The target is a fungal diacetyl reductase, an enzyme that forms (S)-acetoin. Its site combines a largely hydrophobic helical face with a neighbouring stretch of β-strand, whose backbone offers hydrogen bonds to a partner.

Target sequence: MASSMASPTAVIKDYGKRTVIVTGSSRGIGKAVAIRMAQDGFDVCINDVAANQAGIEETVKEIQALGRRSYGHAADVSNRSEVEGLIEASVKNLGNLDVMIANAGIAQVKALLDLTEDDVRRMFEVNVFGLFNSYSAAAKQMIKQGTPGKIIGCARFNFPSHDMFLSC

Starting minibinder: EKYPIQIEFIIMDEDGNSVSFTQNFDDASEDSIAEVLEVFLKALEKGAKNKLDLKEVAEVLKEIREIAKENNSDLSNSKIELRS

The structures and binding outcomes described here are all computed predictions, not measurements.

The binder's first strand pairs with the target backbone from Gly149 to Phe157, while its first helix lies against target side chains including Val128, Phe132 and Tyr135. Each candidate alters the baseline, the best design so far. Changes are always in the 84-residue binder, and higher residue numbers belong to the target.

## Candidate 1

The changes are Met12→Ile + Ile33→Val + Val57→Ile. Strand residue Met12 pairs with the backbone of target Ala155 and Phe157 and touches Leu166. Ile33, in the first helix, meets Ala139, while Val57, in the second, has no lasting contact.

In this model, the changes appear to improve binding, and this becomes the baseline. Ile12 keeps the pairing and touches Ser167, Val33 still meets Ala139, and Ile57 reaches Phe157. That added hydrophobic contact may help, as may isoleucine's preference for strands, though neither is tested alone.

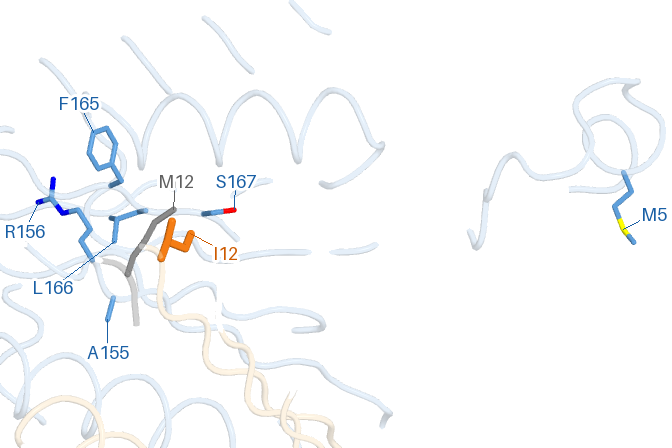
Met12→Ile near target Ala155, Leu166 and Ser167, with the old side chain gray, the new one orange and target residues blue. In every panel, a dashed line is a polar contact in that particular model; the discussion ignores those that don't recur across predictions.

## Candidate 2

In Asp13→Ile + Leu41→Arg, strand residue Asp13 only grazes target Phe157, and helix residue Leu41 rests on Val128.

This variant is predicted to be a far weaker binder than the baseline. Ile13 still just grazes Phe157, Arg41 lies against Phe132 instead of Val128, and the binder shifts position. A charge on this hydrophobic face is a plausible cause.

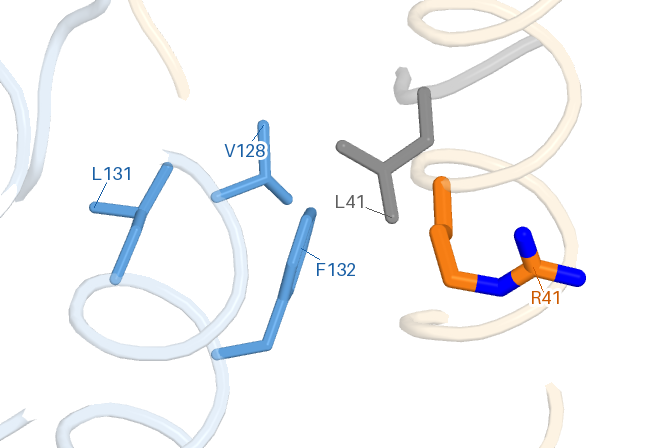
Leu41→Arg beside target Val128, Leu131 and Phe132.

## Candidate 3

Ala28→Asp + Val33→Thr alters a loop residue touching target Ile143 and the helix residue against Ala139.

The variant is expected to bind much less strongly. Asp28 hardly reaches Ile143, Thr33 stays on Ala139, and binder Leu44 loses Phe157. Both changes put polar groups beside nonpolar partners, which may cost water contacts without replacing them.

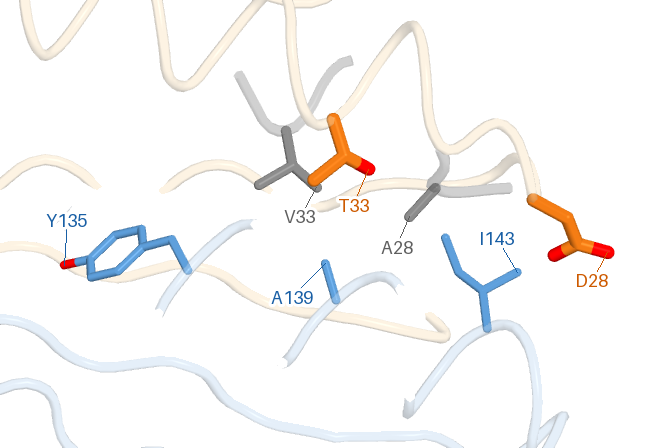
Ala28→Asp + Val33→Thr with target Tyr135, Ala139 and Ile143.

## Candidate 4

Ala28→Phe + Lys51→Arg replaces two loop residues, which touch target Ile143 and Phe159 respectively.

Here the changes lower predicted binding. Phe28 covers both Ala139 and Ile143, but binder Val33 loses Ala139, Ile5 loses Met142, and Arg51 finds no stable partner. The large ring may gain its contact at its neighbours' expense.

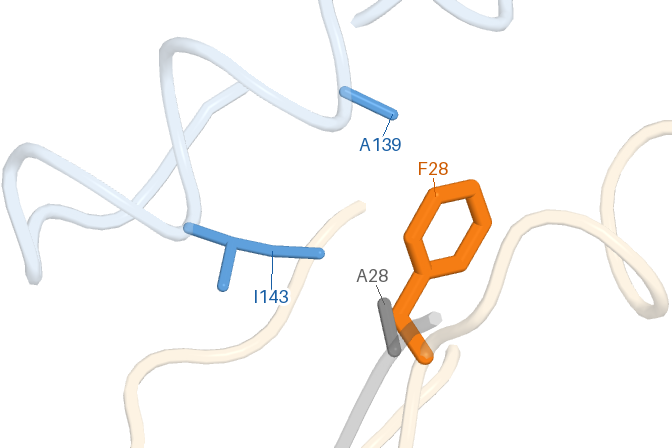
Ala28→Phe beside target Ala139 and Ile143.

## Candidate 5

In Pro4→Ile + Leu37→Val, strand residue Pro4 makes a backbone hydrogen bond with target Gly149, and helix residue Leu37 sits against Phe132 and Tyr135.

Modelled binding improves, so both changes enter the baseline. The new residues keep those partners, while binder Glu8 and Ile10 gain contact with Ile152, and Ile12 with Cys154. Replacing proline, which suits strands poorly, may let the paired strands settle together, though the smaller Val37 could also contribute.

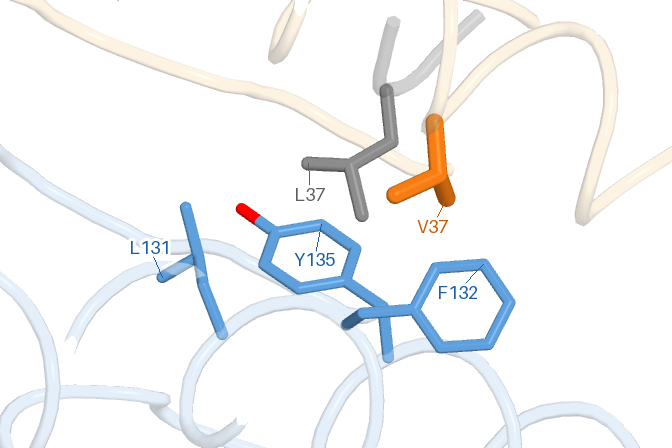
Leu37→Val with target Leu131, Phe132 and Tyr135.

## Candidate 6

In Ala34→Val + Asp53→Trp, helix residue Ala34 touches target Phe132, and loop residue Asp53 has no regular partner.

In this model, the pair appears to leave the binder far worse at binding. Val34 keeps Phe132 and Trp53 gains nothing, while binder Glu8 and Ile10 lose Ile152 and Ile57 loses Phe157. A branched residue may fit poorly at position 34, or the tryptophan may disturb its loop.

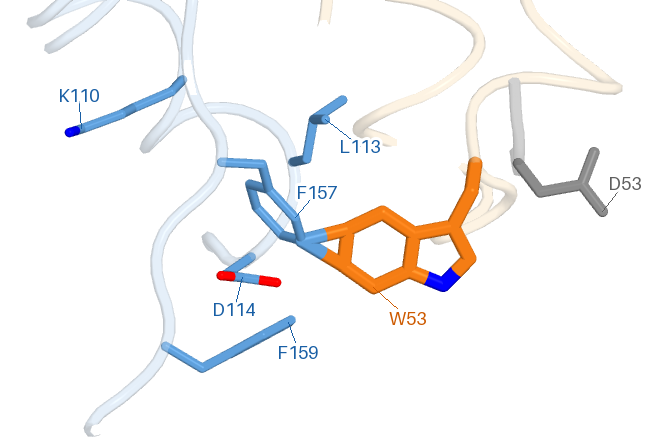
Asp53→Trp with target Leu113, Phe157 and Phe159 among the residues drawn.

## Candidate 7

Next comes Gln6→Thr + Val37→Ile. Strand residue Gln6 pairs with the backbone of target Gly149 and Ile151, and both touches and hydrogen-bonds to Lys150. Val37 meets Phe132 and Tyr135.

This variant is a stronger predicted binder and becomes the baseline. Thr6 gives up the hydrogen bond to Lys150 but keeps the other contacts, and Ile37 adds Ser136. Threonine's strand preference or isoleucine's fuller packing may outweigh the lost bond.

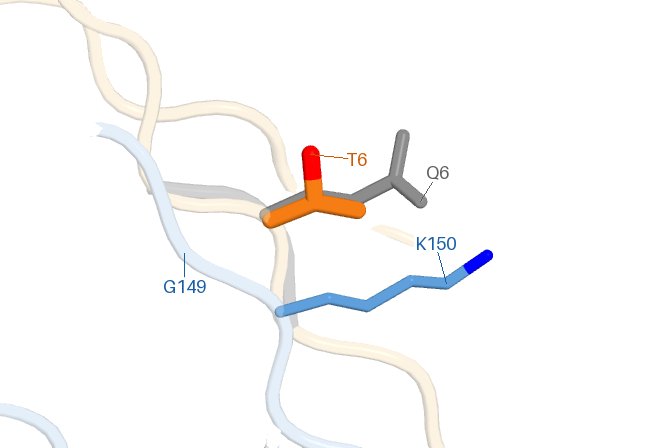
Gln6→Thr beside target Gly149 and Lys150.

## Candidate 8

Ala28→Pro + Lys46→Glu changes the loop residue on target Ile143 and a helix residue without a steady target contact.

The variant is computed to bind much less strongly. Pro28 still touches Ile143 and Glu46 has no partner, though binder Phe40 loses Leu131. The contacts do little to explain so large a drop.

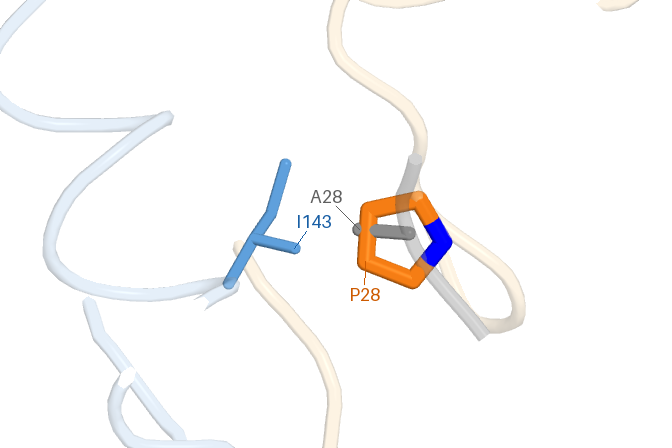
Ala28→Pro beside target Ile143.

## Candidate 9

In Ser29→Lys + Phe40→Leu, loop residue Ser29 skims target Ile143, while helix residue Phe40 lies against Leu131.

Here the changes sharply lower predicted binding. Lys29 remains marginal and Leu40 makes no lasting contact. Binder Phe9 trades Tyr135 for the target strand, Ala34 loses Phe132, and Leu44 loses Phe157, suggesting that the ring at position 40 supports the surrounding packing.

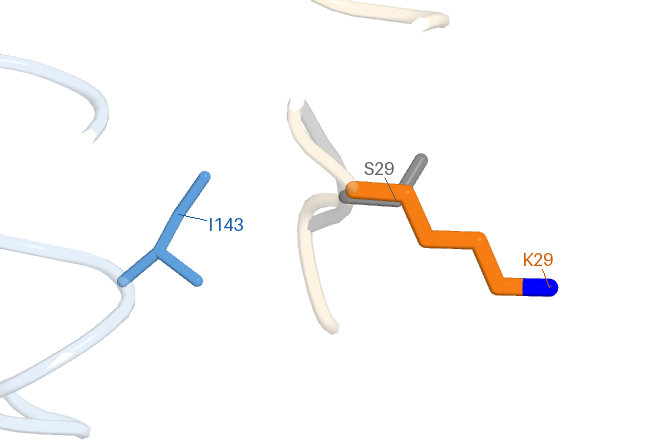
Ser29→Lys near target Ile143.

## Candidate 10

Phe9→Met + Glu14→Leu + Glu30→Arg alters a strand residue on target Tyr135, a loop residue on Pro160 and a helix residue on Lys140.

Modelled binding deteriorates greatly. Met9 keeps Tyr135, Leu14 moves to His162, and Arg30 leaves Lys140, merely brushing Ile143. Repulsion between arginine and lysine could contribute, as could the loss of an aromatic ring.

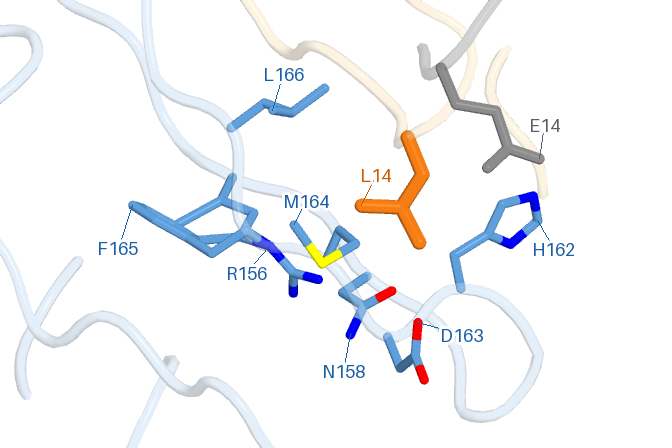
Glu14→Leu with target Asn158, His162 and neighbouring residues.

## Candidate 11

In Phe9→Leu + Val33→Ile, the original side chains contact target Tyr135 and Ala139 respectively.

In this model, the binder appears much worse at binding. Ile33 keeps Ala139, but Leu9 only grazes Leu131, Tyr135 and Gly153. Binder Phe40 swaps Leu131 for Tyr135, and Ala34 loses Phe132. Leucine, like methionine, may be a poor substitute for a flat ring here.

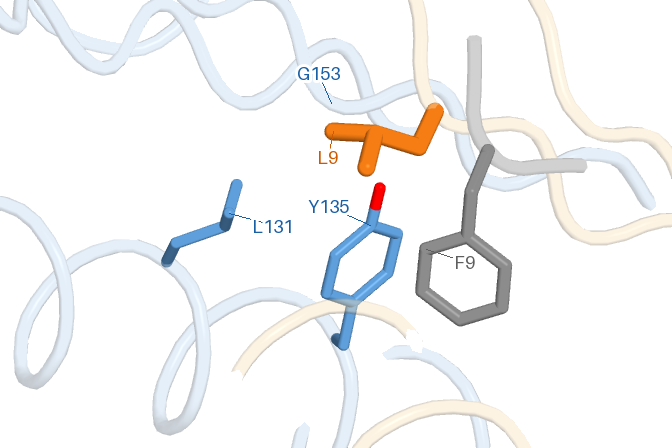
Phe9→Leu with target Leu131, Tyr135 and Gly153.

## Candidate 12

The changes are Ile5→Val + Glu8→Ile + Leu44→Val. In the strand, Ile5 contacts target Met142 and Ile143, while Glu8 forms a salt bridge with Lys150 and backbone hydrogen bonds to Tyr135, Ile151 and Gly153. Helix residue Leu44 meets Phe124, Ala155 and Phe157.

This variant is predicted to be far weaker than the baseline. Ile8 keeps the backbone bonds and touches Ile152 but cannot form the salt bridge. Val5 barely reaches its partners, Val44 meets Met164 instead, and binder Tyr3 loses the target loop from Gly146 to Pro148. Both lost charge and thinner packing may matter.

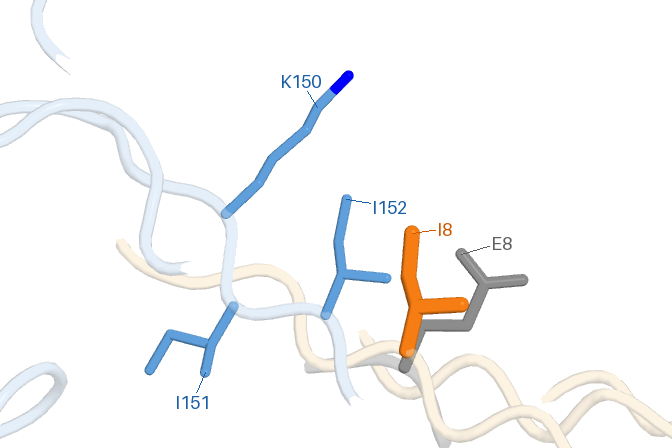
Glu8→Ile beside target Lys150, Ile151 and Ile152.

## Candidate 13

Val33→Ile + Ile37→Val returns two helix positions to earlier residues. Val33 touches target Ala139, and Ile37 spans Phe132, Tyr135 and Ser136.

The variant is expected to bind less strongly. Ile33 keeps Ala139 and binder Lys51 gains Phe159, but Val37 loses Ser136. The larger side chain seems better placed at 37 than at 33, though the effects are not separated.

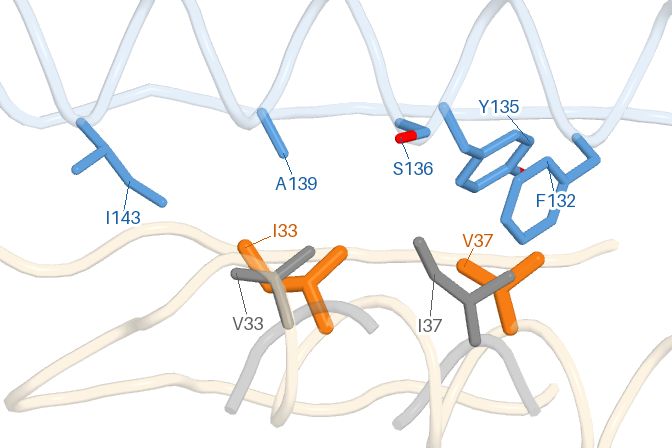
Val33→Ile + Ile37→Val with target Phe132, Tyr135, Ser136, Ala139 and Ile143.

## Candidate 14

In Glu14→Gly + Leu44→Phe, Glu14 touches target Pro160, and Leu44 sits among Phe124, Ala155 and Phe157.

Here the changes reduce computed binding. Phe44 keeps the same partners, while Gly14 loses Pro160 and just skims Phe157. Glycine may loosen the loop, and the added ring brings no new partner in return.

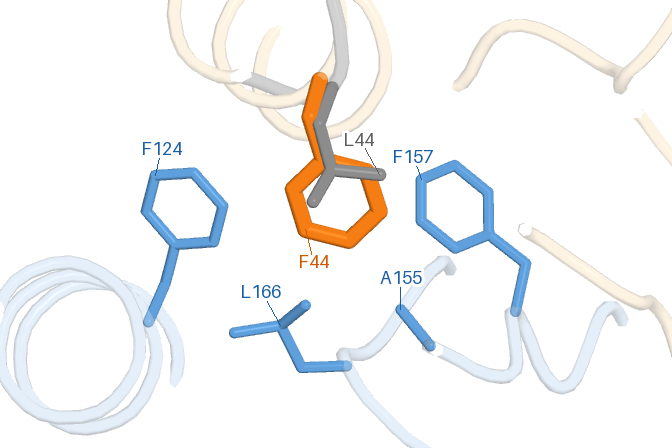
Leu44→Phe among target Phe124, Ala155, Phe157 and Leu166.

## Candidate 15

In Ile4→Arg + Asp53→Glu, Ile4 bonds through its backbone to target Gly149, and Asp53 has no consistent contact.

Predicted binding deteriorates. Arg4 keeps the bond and Glu53 remains unengaged, but binder Tyr3 loses Pro148 and Ile5 loses Ile143. Isoleucine may hold this end of the strand in shape better than arginine does.

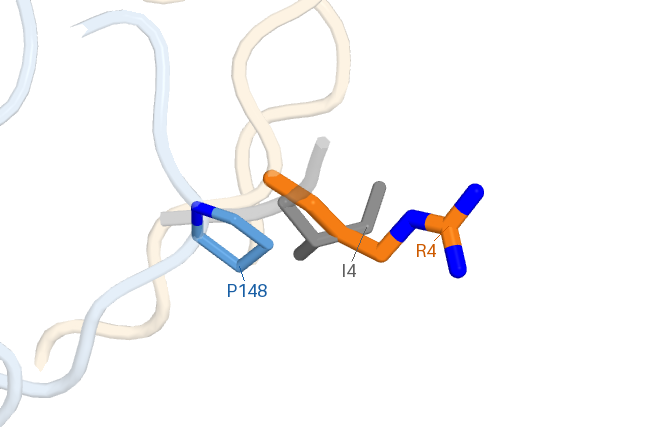
Ile4→Arg near target Pro148.

## Candidate 16

Ile5→Val + Ala34→Thr alters the strand residue on target Met142 and Ile143 and the helix residue on Phe132.

In this model, the changes appear to weaken binding greatly. Val5 only brushes Met142, Gly149 and Ile151, Thr34 scarcely meets Phe132, and binder Tyr3 loses Pro148. Valine again looks too short at 5, and branching may again be unwelcome at 34.

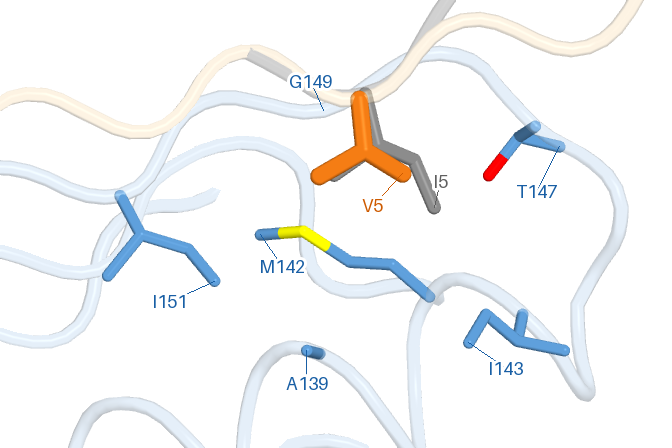
Ile5→Val with target Met142, Ile143, Gly149 and Ile151 among the residues drawn.

## Candidate 17

In Ile7→Val + Glu8→Met, strand residue Ile7 lies against target Tyr135 and Ile151, and Glu8 pairs its charge with Lys150.

This variant is a much weaker predicted binder than the baseline. Val7 keeps both partners and Met8 keeps the backbone bonds, but the salt bridge disappears. Binder Tyr3 gains a hydrogen bond to the Ile143 backbone, while Leu41 loses Phe132. The missing charge is a likely contributor.

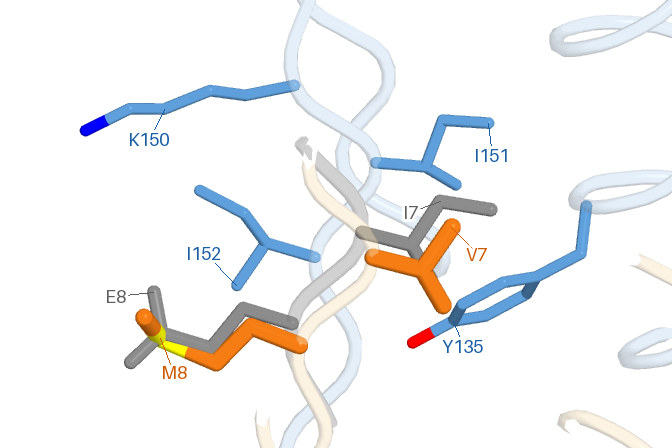
Ile7→Val + Glu8→Met with target Tyr135, Lys150, Ile151 and Ile152.

## Candidate 18

Glu8→Leu + Ala48→Phe replaces the salt-bridge partner of target Lys150 and a small helix residue on Phe124.

The variant is expected to bind far less strongly. Leu8 keeps the backbone bonds and touches Ile152, and Phe48 reaches Val120, Phe124 and Phe165, but the binder shifts and its Ala34 loses Phe132. The extra hydrophobic contact seems not to repay the lost salt bridge or possible crowding by the ring.

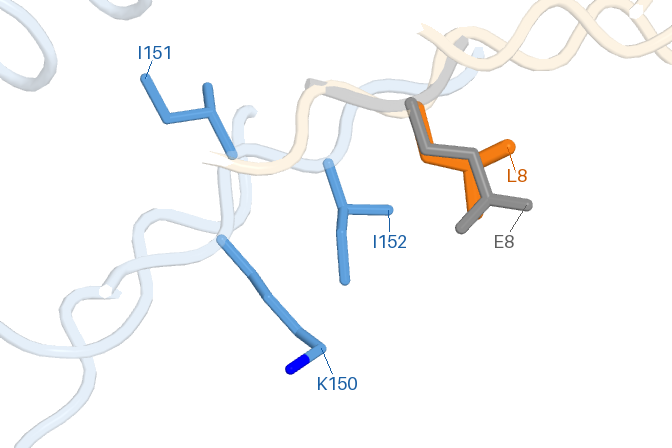
Glu8→Leu beside target Lys150, Ile151 and Ile152.

## The design and its target

The best design is candidate 7: EKYIITIEFIIIDEDGNSVSFTQNFDDASEDSVAEVIEVFLKALEKGAKNKLDLKEIAEVLKEIREIAKENNSDLSNSKIELRS

It carries Pro4→Ile + Gln6→Thr + Met12→Ile + Ile33→Val + Leu37→Ile + Val57→Ile. It is predicted to bind far better than the starting design, and its interface is modelled with confidence.

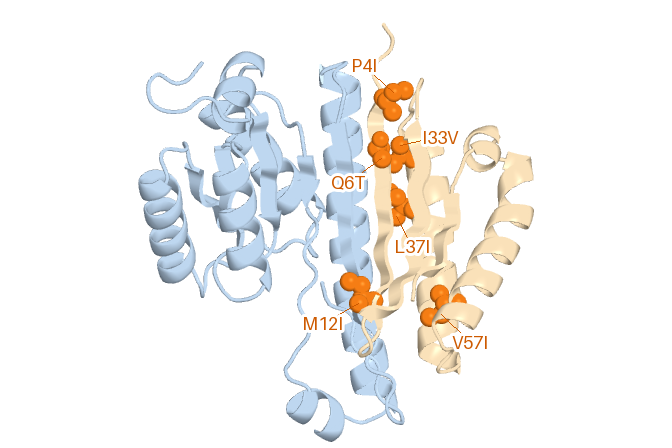
The final complex, with the target pale blue, the binder pale orange and side chains that differ from the start as orange spheres.

Because changes come in groups, the preference at any one position is an inference. The predictions favor a binder strand that pairs with target Gly149 to Phe157 through positions 4, 6, 8, 10 and 12, using strand-friendly isoleucine or threonine at 4, 6 and 12. They favor full-length Ile5 against Met142 and Ile143, aromatic Phe9 against Tyr135, and acidic Glu8 opposite Lys150. Every candidate with a hydrophobic residue at 8 is predicted to bind far worse, even with the backbone bonds intact.

On the binder's helices, the predictions favor nonpolar side chains sized to their partners: Val33 on Ala139, Ala34 on Phe132, Ile37 across Phe132, Tyr135 and Ser136, Phe40 on Leu131, Leu41 on Val128, and Leu44 and Ile57 on Phe157. Alanine remains the favored choice at 28 and 48. The changes to avoid, by these predictions, are charged or polar groups on this hydrophobic face, a positive charge near Lys140, shortened anchoring side chains, and added bulk where a small residue already fits.